# Fitting a Nanobody to a DUF4224 Protein

A tryptophan on a helix, with a broad ring suited to both nonpolar contact and hydrogen bonding, marked the binding site on the target, a DUF4224 domain-containing protein from Thiomicrorhabdus sp. All structures and binding effects here were predicted, and experiments might show otherwise.

Target sequence: MEGLISFALLKKWLGYENKAAVVRWLNDKGISYEIGRNGEPITTKEAINKRLLGEQADEQEFEFEM

Starting nanobody: QVQLVESGGALVQPGGSLRLSCAASGFTFNRYVVRWYRQAPGKEREWVAGMIRVLNMSSYEDSVKGRFTISRDDARNTVYLQMNSLKPEDTAVYYCNVDRRRDYWGQGTQVTVSS

Predicted starting complex, target first:
Amino acid sequence: MEGLISFALLKKWLGYENKAAVVRWLNDKGISYEIGRNGEPITTKEAINKRLLGEQADEQEFEFEM
Amino acid sequence: QVQLVESGGALVQPGGSLRLSCAASGFTFNRYVVRWYRQAPGKEREWVAGMIRVLNMSSYEDSVKGRFTISRDDARNTVYLQMNSLKPEDTAVYYCNVDRRRDYWGQGTQVTVSS
Repeated sequence: MEGLISFALLKKWLGYENKAAVVRWLNDKGISYEIGRNGEPITTKEAINKRLLGEQADEQEFEFEM
Repeated sequence: QVQLVESGGALVQPGGSLRLSCAASGFTFNRYVVRWYRQAPGKEREWVAGMIRVLNMSSYEDSVKGRFTISRDDARNTVYLQMNSLKPEDTAVYYCNVDRRRDYWGQGTQVTVSS
């Protein structure tokens, strides 16, 4: 079965504390995801691979986290 | 401050091997998307390989699959690109790129494959 990437793993990986921040990041990166019954985002390794591995460099800059 | 420094580029004969290094300061690689790109003279920069360690994912461009291997040494905070069976068409400047919230680039290291 496809590699599911849970909200908990996304938080740990990205260092965000809430689902709104994680969802915004997924949207900014153009990564497909689903919203589960508890409102938490879930994605897949396939969706992440499509957008993050083999993706051309992002030319847009945002402020750095402090 | 985040910095990436590539090294290990050299002149090698066809069929040879090289290992490129990308050393990071100001952050650790474990949570970042790590990518290698290359740019040959007169061509656009192209993606070569990438990995996301925390997700146990890696991927390679078709022409290097089976010849190149991306890896990392967490103790040295360094990512490697092992390049085997090198061909003249692999001649390029190789760049390390990292991304999570925003991306960062190194300065590049020159690889030349020629007799």

Numbering runs sequentially along each chain, without an antibody scheme. In the starting nanobody, CDR2 lay across target Trp13, Ile48, Leu52 and Leu53, while CDR3 reached target Trp25 and Lys29. Each mutant was built from and compared with the incumbent, the best design so far. All mutations were in the binder.

## Mutant 1

Val54→Thr + Met57→Glu was predicted to diminish binding. Binder Val54 had rested against target Trp13, and binder Met57 against target Lys45, Ile48, Asn49 and Leu53. Both CDR2 positions became more polar, but without a reliable pose neither could be blamed.

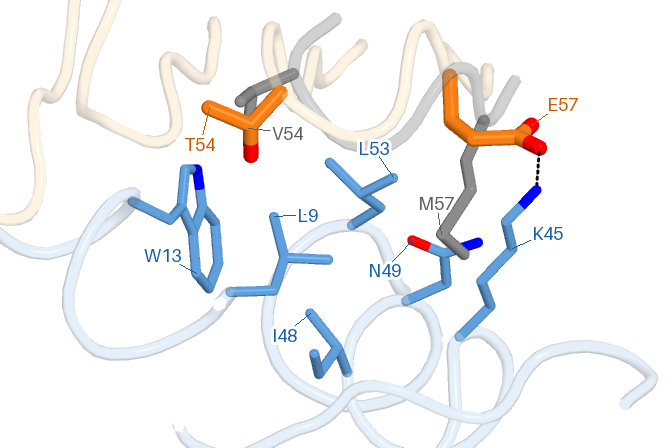
Val54→Thr + Met57→Glu near target Trp13, Lys45 and Leu53, with old side chains gray, new ones orange and target residues blue. The close-ups each come from a single predicted structure, whose polar contacts are dashed; the text counts only contacts that most of the models share.

## Mutant 2

With Tyr32→Ser + Ile52→Val, computed binding went down, and the mutant could not be placed with confidence. Binder Ile52 had touched target Trp13, Leu52 and Leu53, whereas binder Tyr32 had no steady partner. Shortening the isoleucine may have loosened that nonpolar cluster, though neither mutation was tested alone.

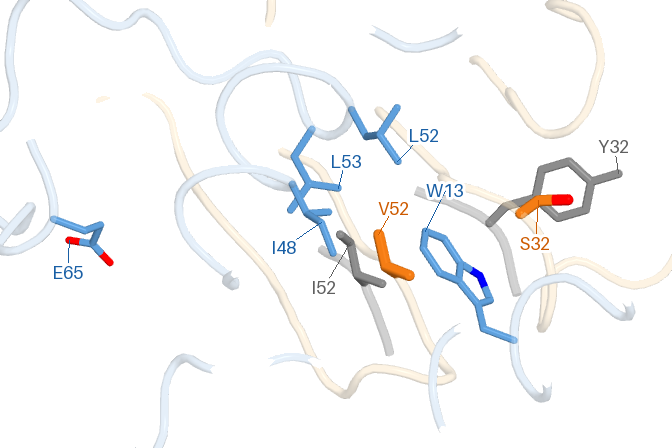
Ile52→Val + Tyr32→Ser near target Trp13, Leu52 and Leu53.

## Mutant 3

Tyr32→Val + Val33→Gly + Ser59→Asp sent computed binding down. Glycine removed the side chain that had met target Leu52, and aspartate put a charge where serine had met target Leu53. Either could have hurt, as could losing the tyrosine, but no dependable pose emerged.

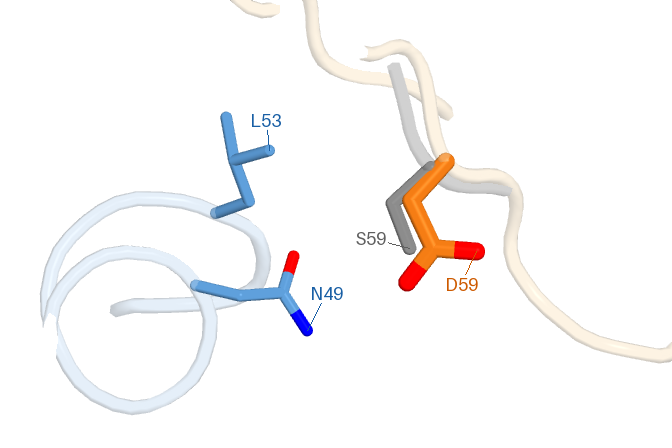
Ser59→Asp, laid onto the incumbent's pose, near target Asn49 and Leu53.

## Mutant 4

Val54→Thr alone was predicted to diminish binding. Threonine resembles valine in shape but swaps a methyl for a hydroxyl, here beside target Trp13. The pose was too uncertain for contacts to explain the loss.

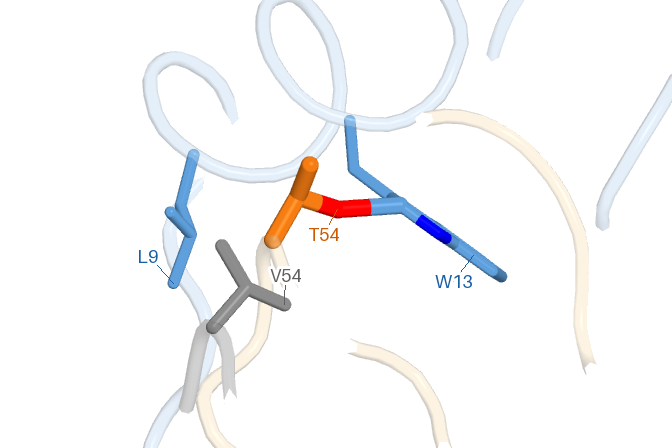
Val54→Thr near target Leu9 and Trp13.

## Mutant 5

Computed binding went up with Arg100→Leu, which became the incumbent. In CDR3, the arginine had hydrogen-bonded to the backbone of target Leu14. Leucine gave up that bond, kept the one from its own backbone to target Trp25, and settled against target Trp13. Covering the ring with a nonpolar side chain was apparently worth more than the lost bond.

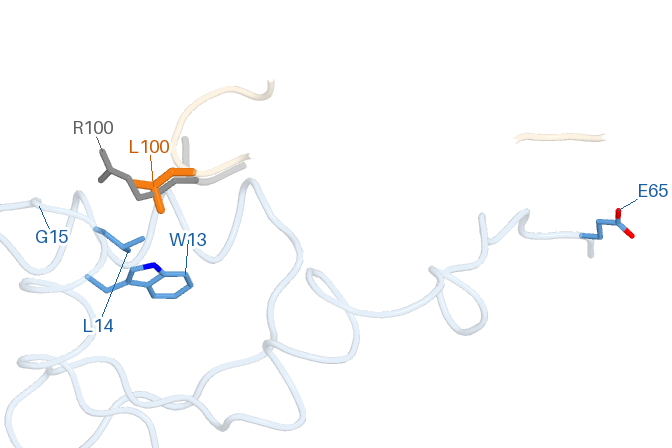
Arg100→Leu near target Trp13, Leu14 and Gly15.

## Mutant 6

Met57→Arg was predicted to diminish binding. Arginine retained methionine's contact with target Asn49, but lost those with Ile48 and Leu53 and brought a positive charge close to Lys45. The pose shifted, and binder Leu55 let go of target Leu9 and Trp13 and lost its backbone hydrogen bond to Lys45. Charge repulsion was a plausible cause.

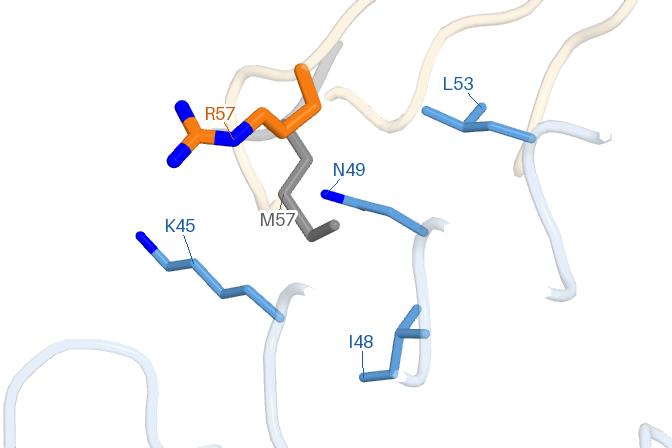
Met57→Arg near target Lys45, Ile48, Asn49 and Leu53.

## Mutant 7

Phe29→Leu + Leu55→Trp + Met57→Glu was predicted to boost binding, and all three mutations were kept. Binder Trp55 lay against target Ile5, Trp13, Lys45 and Ile48 and hydrogen-bonded to Asn49, although leucine's contact with Leu9 and backbone bond to Lys45 disappeared. Binder Glu57 touched only target Asn49 and Leu53, and binder position 29 stayed off the interface. Binder Arg101 lost a hydrogen bond to the target Leu14 backbone. The large new ring offered a likely explanation, but its contribution was not isolated.

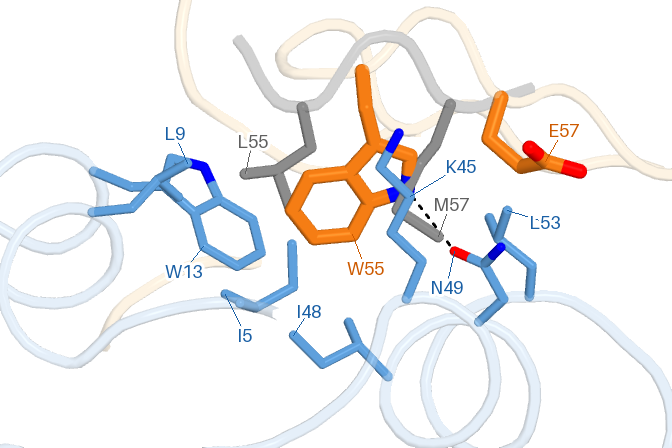
Leu55→Trp + Met57→Glu near target Ile5, Trp13, Lys45, Ile48 and Asn49.

## Mutant 8

Under Asp99→Arg, computed binding went down. The CDR3 salt bridge to target Lys29 gave way to neighboring positive charges. New contacts, including the arginine's with target Leu52, evidently did not compensate, and binder Arg35 and Ile52 both lost their hold on that leucine.

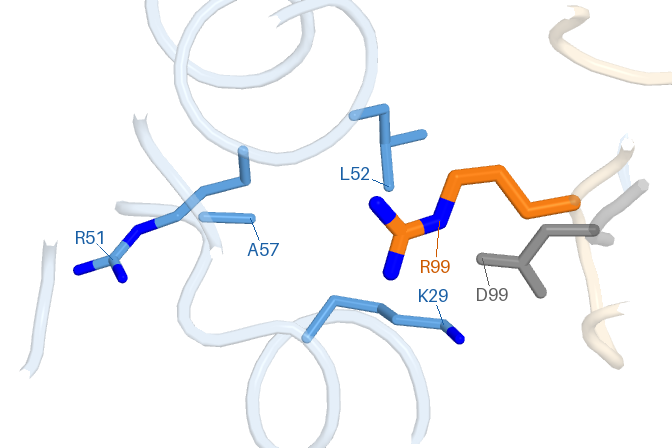
Asp99→Arg near target Lys29, Arg51 and Leu52.

## Mutant 9

Val54→Thr + Ser58→Thr left computed binding essentially unchanged, so the incumbent stayed. Binder Thr54 preserved valine's contact with target Trp13 and added a hydrogen bond to it, while binder position 58 had no steady partner before or after. The contrast with mutant 4 suggested that the effect of Thr54 depended on the surrounding sequence.

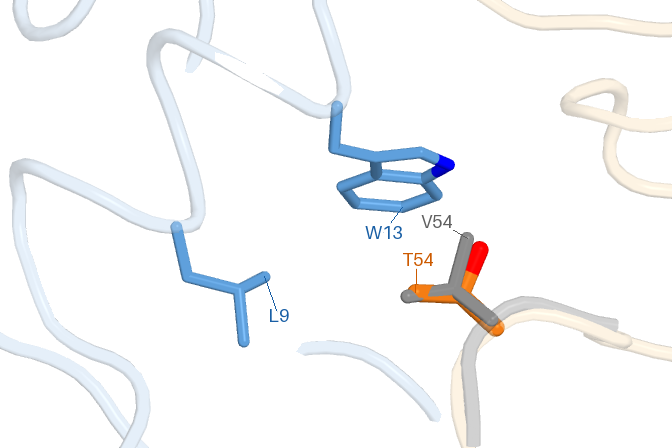
Val54→Thr beside target Trp13 and Leu9.

## Mutant 10

Arg53→Met + Ser58→Thr pushed computed binding up, giving a new incumbent. Binder position 53, in CDR2, made no lasting target contact as either residue, and binder Thr58 only grazed target Leu53. These contacts did not explain the gain.

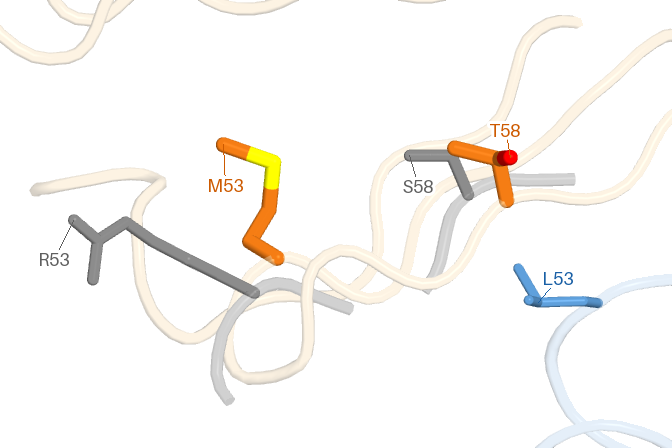
Ser58→Thr + Arg53→Met with target Leu53.

## Mutant 11

Computed binding went down sharply with Trp55→Leu + Leu100→Ile + Arg101→Asp, and no credible pose remained. Binder Trp55 and Leu100 had both touched target Trp13, and binder Arg101 had leaned on target Tyr16. The mutations shrank one side chain, moved the branch point of another and reversed the charge of the last, so the damage could not be apportioned.

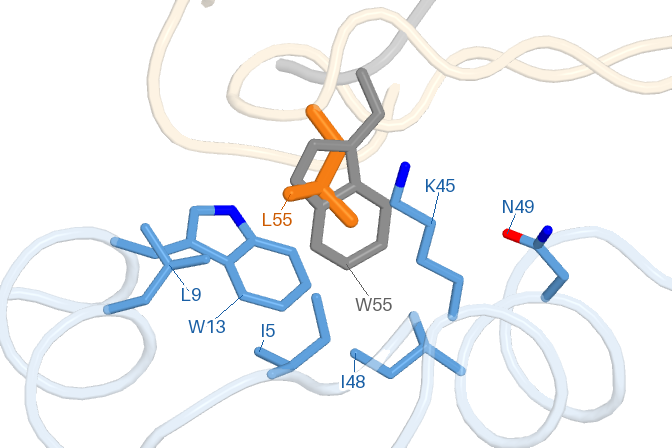
Trp55→Leu near target Ile5, Trp13, Lys45 and Ile48.

## Mutant 12

Arg35→His was predicted to diminish binding. Histidine maintained this CDR1 position's hydrogen bond to the target Leu52 backbone and also touched target Leu53. However, binder Arg31 lost its nonpolar contact with target Trp13, and binder Val33 parted from target Leu52. The shorter side chain may have held its bond at its neighbors' expense.

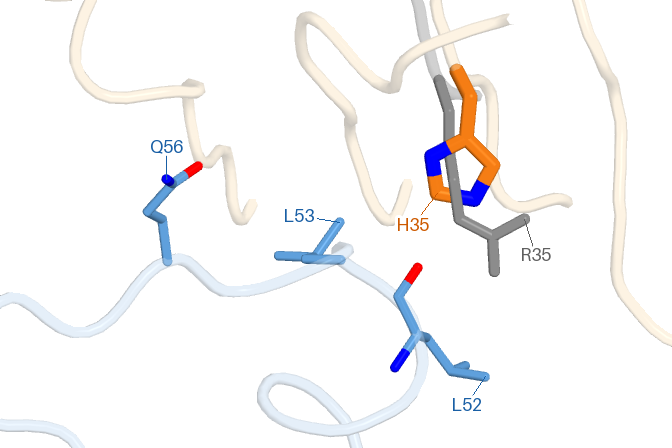
Arg35→His near target Leu52, Leu53 and Gln56.

## Mutant 13

Gly50→Val brought computed binding down. Glycine, in CDR2, had only brushed target Leu53; valine pressed against it, and the pose moved. The binder gained contacts with target Gly54, Glu55 and Gln56, but its Val33, Trp47 and Glu57 separated from target Leu52, Leu53 and Asn49, respectively. There seemed to be too little room for the added bulk.

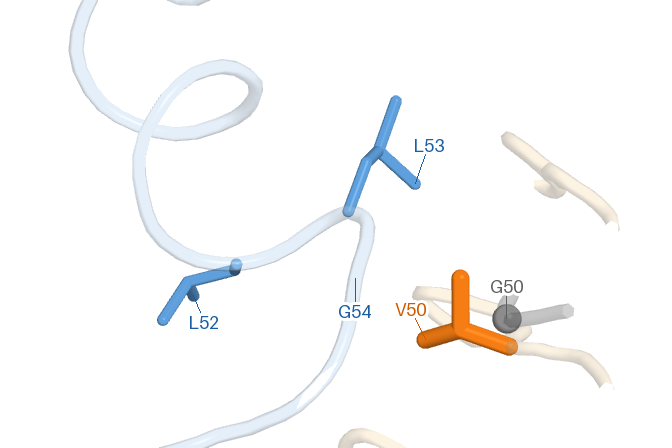
Gly50→Val near target Leu52, Leu53 and Gly54.

## Mutant 14

For Arg31→Tyr + Arg35→Thr + Asp99→Ser, computed binding went down. Binder Tyr31 retained the bond from its own backbone to target Trp13, but not arginine's other contacts with that residue. Binder Thr35 and Ser99 had no steady partners, so the hydrogen bond to target Leu52 and the salt bridge to target Lys29 vanished. Any of these losses could have contributed.

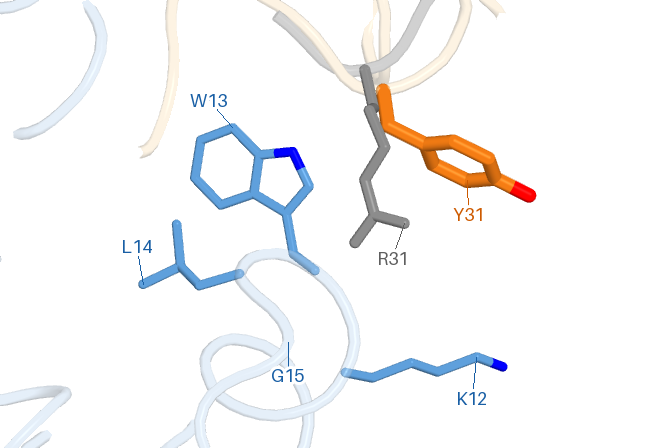
Arg31→Tyr near target Lys12, Trp13 and Leu14.

## Mutant 15

Val54→Thr + Glu57→Gln was predicted to boost binding and replaced the incumbent. Binder Thr54 again added a hydrogen bond to target Trp13. Binder Gln57 kept glutamate's contacts with target Asn49 and Leu53, and its neutral amide hydrogen-bonded to Asn49. Together, these bonds may have outweighed the nonpolar contacts lost between binder Arg31 and target Trp13 and between binder Trp55 and target Ile5.

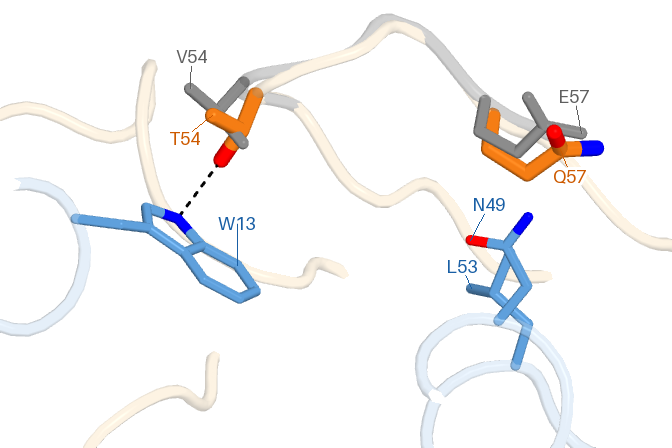
Glu57→Gln + Val54→Thr near target Trp13, Asn49 and Leu53.

## Mutant 16

Asp99→Tyr was predicted to diminish binding severely, and it left no trustworthy pose. A bulky, neutral ring could not replace the salt bridge to target Lys29. Every mutant lacking this aspartate had now fared worse, which pointed to a need for negative charge there.

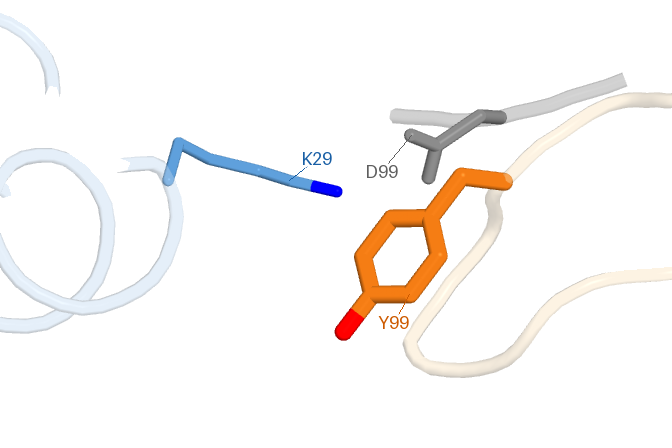
Asp99→Tyr, laid onto the incumbent's pose, near target Lys29.

## What the target wanted

Mutant 15 was the best design overall, with a confidently modelled interface and computed binding far above that of the start. It carried Phe29→Leu + Arg53→Met + Val54→Thr + Leu55→Trp + Met57→Gln + Ser58→Thr + Arg100→Leu.

Final nanobody: QVQLVESGGALVQPGGSLRLSCAASGFTLNRYVVRWYRQAPGKEREWVAGMIMTWNQTSYEDSVKGRFTISRDDARNTVYLQMNSLKPEDTAVYYCNVDLRRDYWGQGTQVTVSS

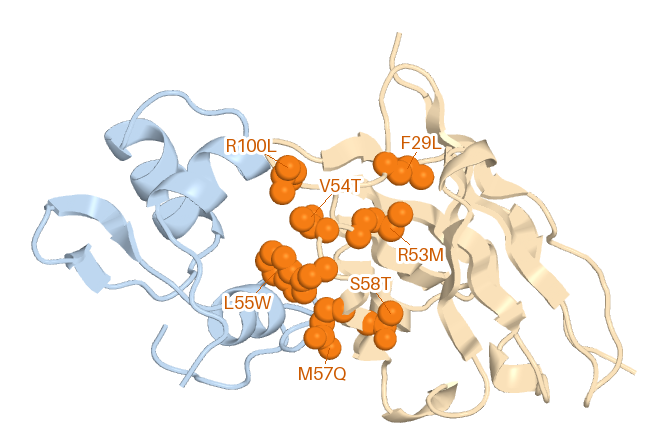
The final complex, with the target pale blue, the binder pale orange and side chains that differ from the start as orange spheres.

The predictions favored surrounding target Trp13 with nonpolar side chains, namely leucine at binder position 100 and tryptophan at 55, supplemented by hydrogen bonds from binder Arg31 and Thr54. Only the leucine was shown to help alone, and the threonine's value depended on context. Target Leu52 and Leu53 suited the nonpolar binder residues Val33, Ile52 and framework Trp47, with binder Arg35 reaching the Leu52 backbone. Target Asn49 accommodated an amide at binder position 57, and target Lys29 favored aspartate at 99.

The predictions argued against positive charge at binder positions 57 and 99, which faced target lysines, and against a shorter side chain at 35 or added bulk at 50.